The starting design is a 68-residue minibinder that lays its fourth strand along a strand of the target, a tRNA intron endonuclease catalytic domain-containing protein from a Micrarchaeota archaeon.

Target sequence: MGEKGGGAGNRDLRIEDVHMGKLEGEFFIEDDESKIERLELIGAGVREGEILKLPLIEAAYFEGKGFLGSGKSEGELLELAASSDSLATEKFAVLKHLRDKGYIVRDGEGKSDFMRIYRKGIRIGEDRSESVVKVLREGEKPELAPDLEKAGRMRKALVYAFVGKEGGILFVKAYRVGFD

Starting sequence: MTTTFDLEVTTNGDDDYTLELQAVGGNLSRPEFDVKDEEGKTHRYVLEIIDTTEPDATLRVKIKAKRR

The two are predicted to dock like this:
Amino acid sequence: MGEKGGGAGNRDLRIEDVHMGKLEGEFFIEDDESKIERLELIGAGVREGEILKLPLIEAAYFEGKGFLGSGKSEGELLELAASSDSLATEKFAVLKHLRDKGYIVRDGEGKSDFMRIYRKGIRIGEDRSESVVKVLREGEKPELAPDLEKAGRMRKALVYAFVGKEGGILFVKAYRVGFD
Amino acid sequence: MTTTFDLEVTTNGDDDYTLELQAVGGNLSRPEFDVKDEEGKTHRYVLEIIDTTEPDATLRVKIKAKRR
């Protein structure tokens, strides 16, 4: 290593554009172990062997925080998400709001319409159940009973997140009561 | 001003009606409302605003009769 001249030494560099994660389908693939470890600590993505798979809206959030170094902006990642998920913008707004408040939030990852919400600390691995969030765009008409049955099979509380045209968000917990 | 969100719930009951929940003021109870299913069984539900980015947000719950 100590005798290398000029430009030939550059091949030894882990050039960031060569080792940047890459887009594969509806996911951003992170392969830098130190970044993977940091993301795992905050409940982001799903590890598969030596890589971490991030849903694109999660990748957009962490790129905006400076955690990924993906070579794409937050906005570019959101545009890619929107090409495969018509609710990507609304889901991102909900995810950002909740993560900025300290919740751990995961996109559905092939599971139905629900995002999962966790709170750090005792909420993980104790008697506390997590909630699921169904993100709704203005004008959508969810079916309350089927949504509650789906959340109930997961043993999770159901929360609707209504997202308005101007980006406002309303979180509404829904549940069934009574003796019937 | 006031931001209004809508939730529509279909019922096999007889009447259309609307409920409103407000995020600000906290003086709305958590409304309970009934929905009749296709078999005529009544289910009681509760909706509760638990967070918002819009301090004056309102949720309108529109109950729509299916027989129309």
């Amino acid at each position: 290593m100590g005798e290398k001249g000029g430009g030939a030494g550059n091949r030894d560099l882990r050039i960031e554009d060569v080792h940047m994660g890459k887009l594969e389908g509806e996911f951003f693939i992170e392969d830098d172990e130190s970044k993977i470890e940091r993301l795992e600590l905050i409940g982001a993505g799903v590890r598969e062997g030596e890589i971490l798979k991030l849903p694109l809206i999660e990748a957009a959030y962490f790129e905006g925080k400076g955690f990924l170094g993906s070579g794409k902006s937050e906005g570019e990642l959101l545009e890619l998400a929107a090409s495969s998920d018509s609710l990507a913008t609304e889901k991102f707004a909900v995810l950002k709001h909740l993560r900025d408040k300290g919740y751990i939030v995961r996109d559905g990852e092939g599971k139905s319409d629900f995002m999962r919400i966790y709170r750090k600390g005792i909420r993980i691995g104790e008697d506390r159940s997590e909630s699921v969030v169904k993100v709704l765009r203005e004008g959508e008409k969810p079916e309350l009973a089927p949504d509650l049955e789906k959340a109930g099979r997961m043993r999770k509380a159901l929360v609707y997140a209504f997202v308005g045209k101007e980006g406002g968000i309303l979180f509404v917990k829904a549940y069934r009561v009574g003796f019937d | 001003m006031t931001t209004t969100f809508d939730l529509e719930v279909t019922t096999n009951g007889d009447d259309d009606y609307t409920l409103e929940l407000q995020a600000v003021g906290g003086n709305l109870s958590r409304p309970e409302f009934d929905v009749k299913d296709e078999e005529g069984k009544t289910h009681r539900y509760v909706l509760e605003i638990i967070d918002t980015t819009e301090p004056d947000a309102t949720l309108r719950v529109k109950i729509k009769a299916k027989r129309r």

Binder residues Arg44 to Thr53 run antiparallel to target residues Ile169 to Val177, joined by backbone hydrogen bonds. Nearby, the binder's first strand rests against target Lys141, Pro142, Phe162 and Leu170. Every structure and outcome here reflects a computed view of the interface, with nothing measured in a laboratory.

The first candidate carries L7Q/V9I/T10I/V24I. Of the original residues, only Leu7 consistently touches the target, at Pro142 and Phe162. Once these mutations are made, the binder is predicted to bind more tightly, and it becomes the running best. Gln7 keeps target Phe162, Ile9 meets target Leu144 and Tyr160, and Ile24 makes no lasting contact. Ile10 lies along target Lys141 to Glu143 and forms backbone hydrogen bonds with Pro142 and Leu144, while binder Lys66 gains a salt bridge to target Glu143. Better anchoring of the first strand probably helps, though no single mutation can be credited.

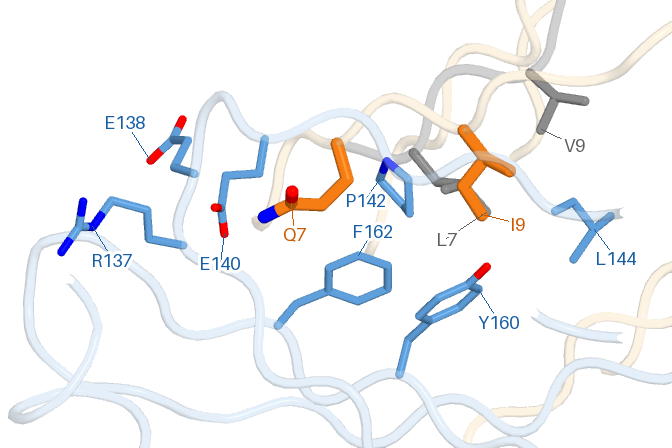
L7Q and V9I near target Pro142, Leu144, Tyr160 and Phe162, with old side chains gray, new ones orange and target residues blue. Only one of the repeated predictions is pictured each time, with dashes for its possible hydrogen bonds; a bond that most other predictions lack is treated as absent in the text.

V46A shortens a fourth-strand valine that touches target Tyr175 and Val177. With V46A, predicted binding weakens sharply. Ala46 keeps the backbone hydrogen bond and contact with Tyr175 but no longer reaches Val177, suggesting that the paired strands also need side-chain packing.

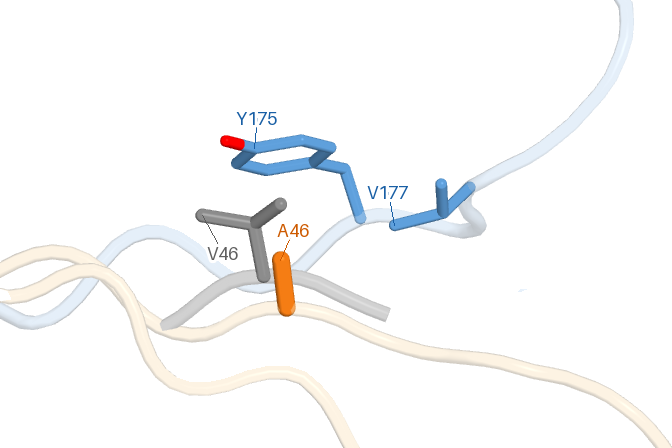
V46A beside target Tyr175 and Val177.

Y45I replaces a tyrosine that lies against target Leu144, Leu148 and Arg176 and hydrogen-bonds to the arginine. Carrying Y45I, the binder is impaired in modelled binding relative to the running best. Ile45 retains the leucines but loses Arg176, which probably calls for tyrosine's greater reach.

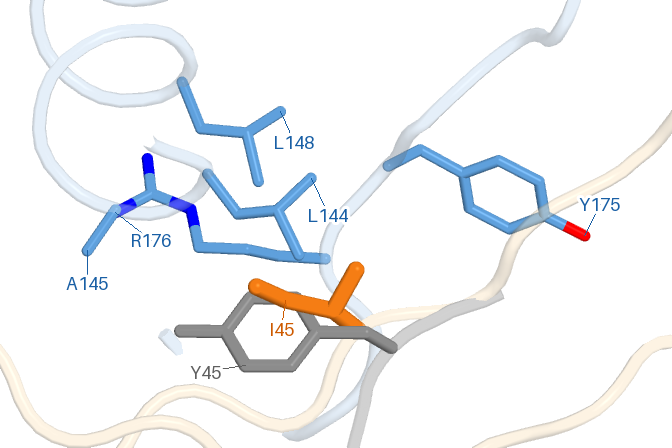
Y45I among target Leu144, Leu148 and Arg176.

P31S changes a third-strand proline with no persistent target contact. The variant is predicted to perform better than the running best and takes its place. Ser31 makes no such contact either, so contacts do not explain the gain. Restoring the backbone amide hydrogen that proline lacks may suit the binder's own sheet.

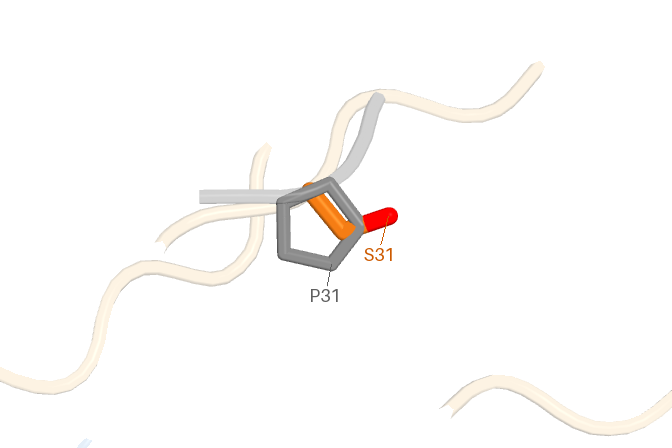
P31S, with no target residue near enough to draw.

Q7Y puts an aromatic ring where glutamine touches target Phe162. Computed binding holds about level, and Gln7 stays. Tyr7 reaches target Leu136, Arg137, Glu138 and Phe162 and hydrogen-bonds to the backbones of Glu138 and Val163. The cost of stripping water from these polar groups may offset the added contacts.

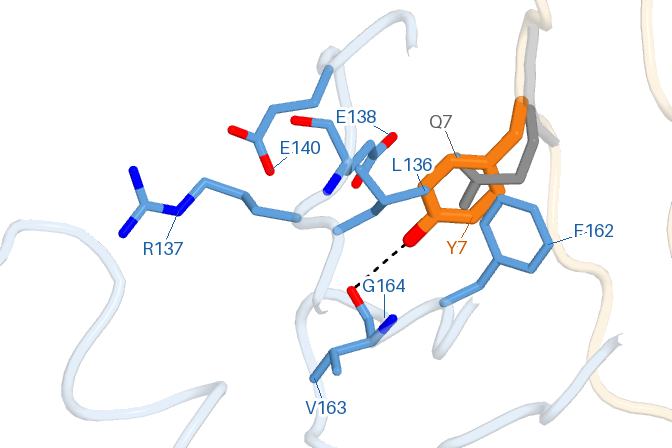
Q7Y near target Leu136, Arg137, Glu138, Phe162 and Val163.

F5R/E8K/I49V/L59M alters Phe5, Ile49 and Leu59, which gather around target Leu170, and Glu8, which forms a salt bridge with target Lys141. The binder ends up with far worse predicted binding. Its pose shifts, and Arg5 and Lys8 disengage, although Val49 and Met59 still meet Leu170. Charge in a hydrophobic patch and repulsion from Lys141 are both plausible causes.

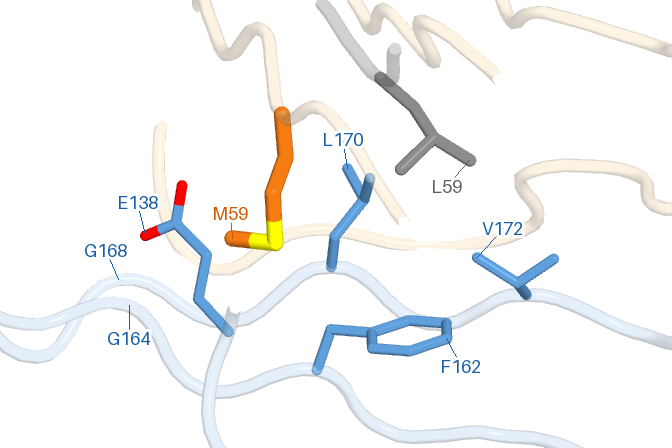
L59M near target Glu138, Phe162 and Leu170.

E8D/I9L/I10T/T52E changes the stretch from Glu8 to Ile10, which covers target Lys141 to Leu144 and Tyr160, along with Thr52, which hydrogen-bonds to the backbone of target Ile169. Once these mutations are in place, the binder is expected to bind far more loosely. It repositions, with Asp8, Leu9 and Thr10 out of contact and Glu52 only grazing the target strand. Loss of the first-strand anchor is a likely reason, but the individual effects cannot be separated.

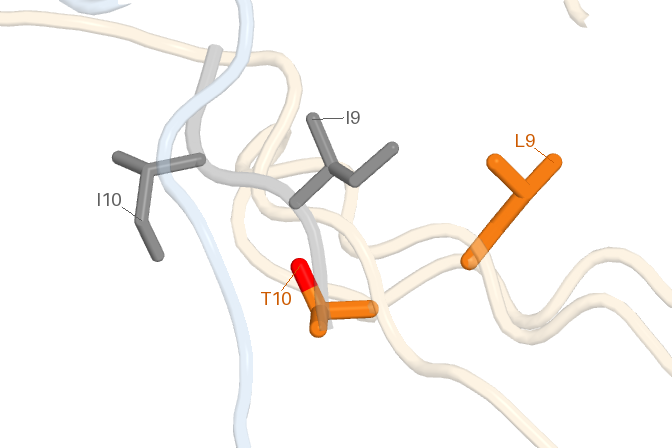
I10T and I9L in superposed binders, with no target residue near enough to draw.

R44L/Y45R/V46P/L59E replaces Arg44 and Val46, which pair with the backbones of target Val177 and Tyr175, and Tyr45 and Leu59, which cover target Leu144 and Leu170, respectively. With this set, predicted binding weakens greatly. The binder cannot be placed reliably, so its new contacts are unknown. Pro46 cannot donate a backbone hydrogen bond, and the new charges may fit poorly against hydrophobic surfaces.

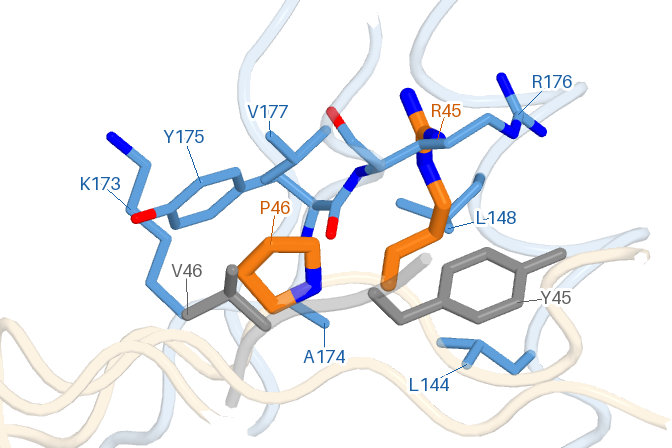
Y45R and V46P overlaid on the earlier pose, near target Leu144, Leu148, Tyr175, Arg176 and Val177.

I9T introduces a hydroxyl group where isoleucine meets target Leu144 and Tyr160. Carrying I9T, the binder is severely impaired in computed binding. Thr9 touches target Pro142 instead, and binder Ile10 stops packing against that proline. Threonine keeps the branched shape, so the loss probably reflects its smaller size and greater polarity.

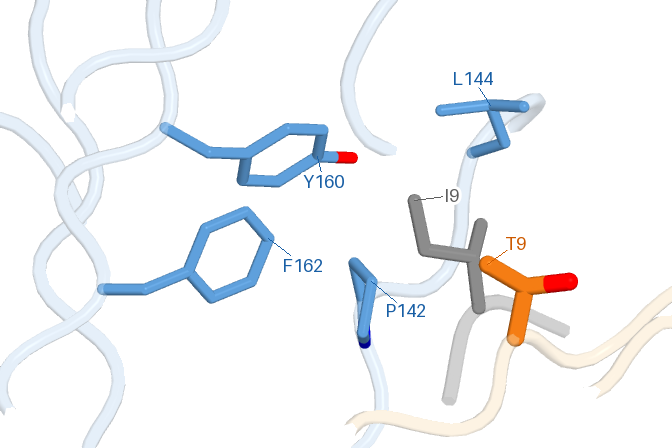
I9T among target Pro142, Leu144, Tyr160 and Phe162.

E8L/T11L/T52Y/T53N changes Glu8 and Thr11, which touch target Lys141 and Leu144, respectively, and Thr52 and Thr53, which hydrogen-bond to the backbone of target Ile169. In the prediction, this variant performs far worse than the running best. The pose moves, leaving Leu8 and Leu11 without stable partners. Tyr52 and Asn53 stay against the target but lack the threonines' side-chain hydrogen bonds. Losing those bonds, the Lys141 salt bridge, or both could be responsible.

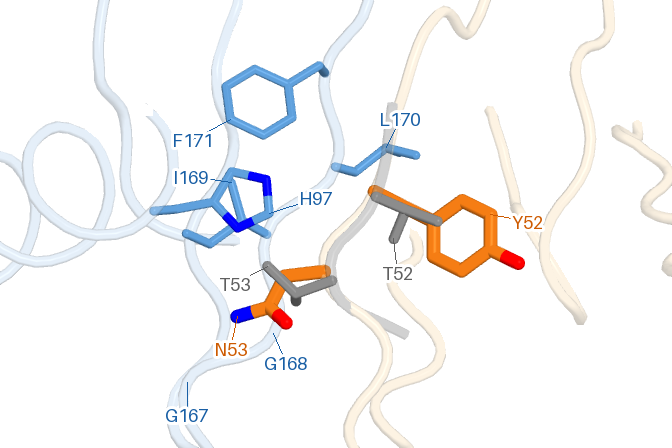
T53N and T52Y near target His97, Ile169 and Leu170.

F5I removes the ring that rests on target Phe162, Gly168, Ile169 and Leu170. Modelled binding worsens greatly. The binder shifts, Ile5 finds no lasting contact, and binder Gln7 and Glu8 lose their partners too. The broad, flat ring apparently helps seat the first strand.

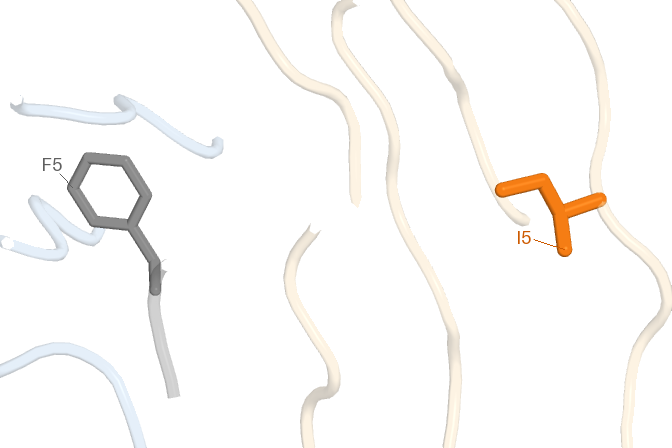
F5I in superposed binders, with no target residue within drawing range.

E8K/I10T/I49K/I50T alters Glu8 and Ile10, which hold the target loop around Lys141, together with Ile49, on target Leu170, and Ile50, on target Val159 and Phe171. The binder ends up binding far worse in the prediction. No trustworthy pose emerges to explain this, though reversing a charge while making hydrophobic positions polar could disturb both contacting strands.

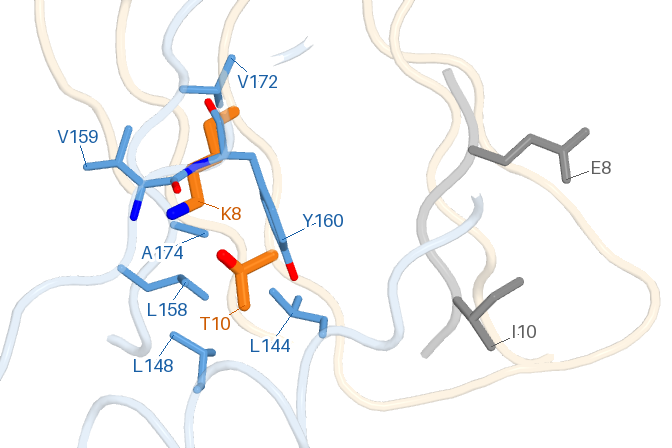
I10T and E8K overlaid on the earlier pose, with target Leu144, Leu148, Tyr160 and Val172 among the residues shown.

E8Y exchanges only the glutamate paired with target Lys141. Once it is introduced, the binder is predicted to bind much more loosely. Tyr8 makes no stable contact, binder Ile9 loses target Tyr160, and binder Ile10 loses its packing against target Lys141 and Pro142. The salt bridge seems to help hold its neighbours in place.

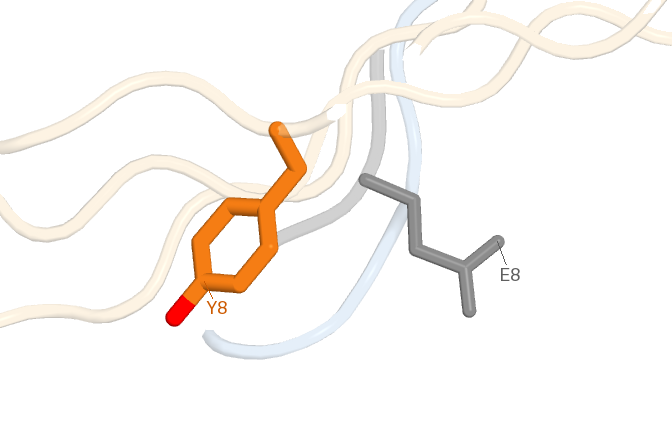
E8Y in superposed binders, with no target residue close enough to show.

Q7L restores the starting leucine where glutamine touches target Phe162. With Q7L, expected binding holds roughly steady, and the running best keeps Gln7. Leu7 meets target Pro142 instead. Since leucine, glutamine and tyrosine fare alike, L7Q probably contributes little to the first candidate's gain.

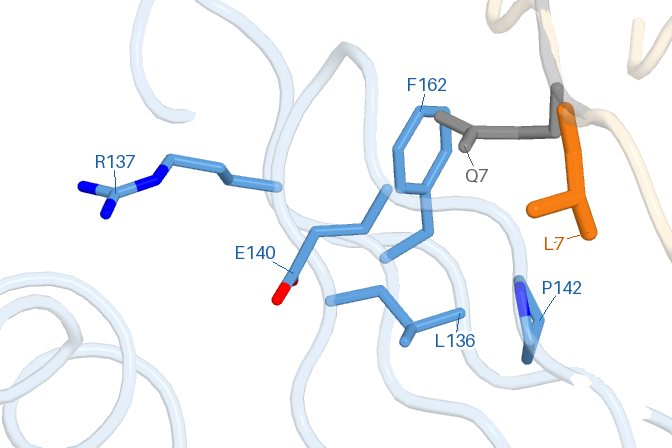
Q7L near target Pro142 and Phe162.

F5L places leucine where phenylalanine spans target Phe162 and Gly168 to Leu170. Carrying F5L, the binder is greatly impaired in predicted binding relative to the running best. As with isoleucine, the pose shifts and binder positions 5, 7 and 8 lose their contacts, suggesting that hydrophobicity alone cannot replace the ring.

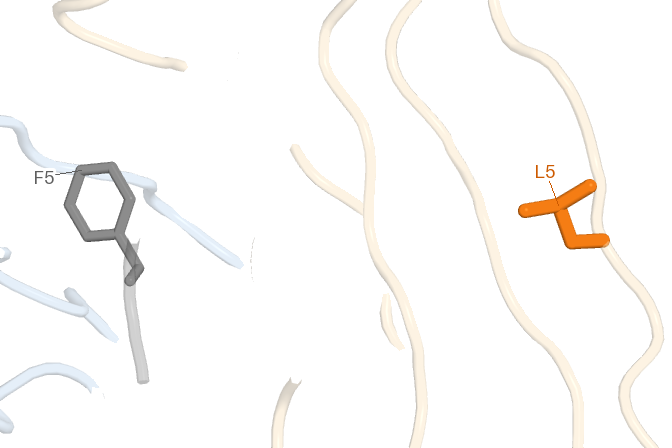
F5L in superposed binders, with no target residue near enough to draw.

The best design overall carries L7Q/V9I/T10I/V24I/P31S. It is predicted to bind far better than the starting design, with a confidently modelled interface.

Final sequence: MTTTFDQEIITNGDDDYTLELQAIGGNLSRSEFDVKDEEGKTHRYVLEIIDTTEPDATLRVKIKAKRR

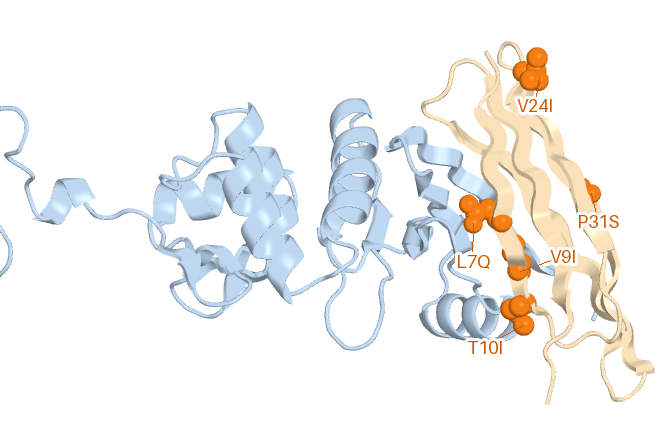
The whole final complex, with the target pale blue, the binder pale orange and side chains that differ from the start as orange spheres.

Against this target, the predictions favor a binder strand that pairs with target Ile169 to Val177 and adds substantial side-chain packing. On that binder strand, Tyr45 is preferred to isoleucine and Val46 to alanine. Leu47, Ile49 and Ile50 supply further hydrophobic contact, while Asp51 pairs with target Lys101, and binder Thr52 and Thr53 hydrogen-bond to the target backbone, though none of these is tested alone.

The predictions also favor a firmly seated first strand: an aromatic Phe5 against target Phe162 and Leu170, an acidic Glu8 opposite target Lys141, and a hydrophobic Ile9 against target Leu144 and Tyr160, with binder Ile10 bonded to the adjoining target backbone. Binder position 7 tolerates varied side chains, and serine is preferred to proline at position 31. The changes to avoid are aliphatic replacements for Phe5, loss of the acid at position 8, a small polar residue at position 9 and, less certainly, proline in the pairing strand or new charges on the hydrophobic face.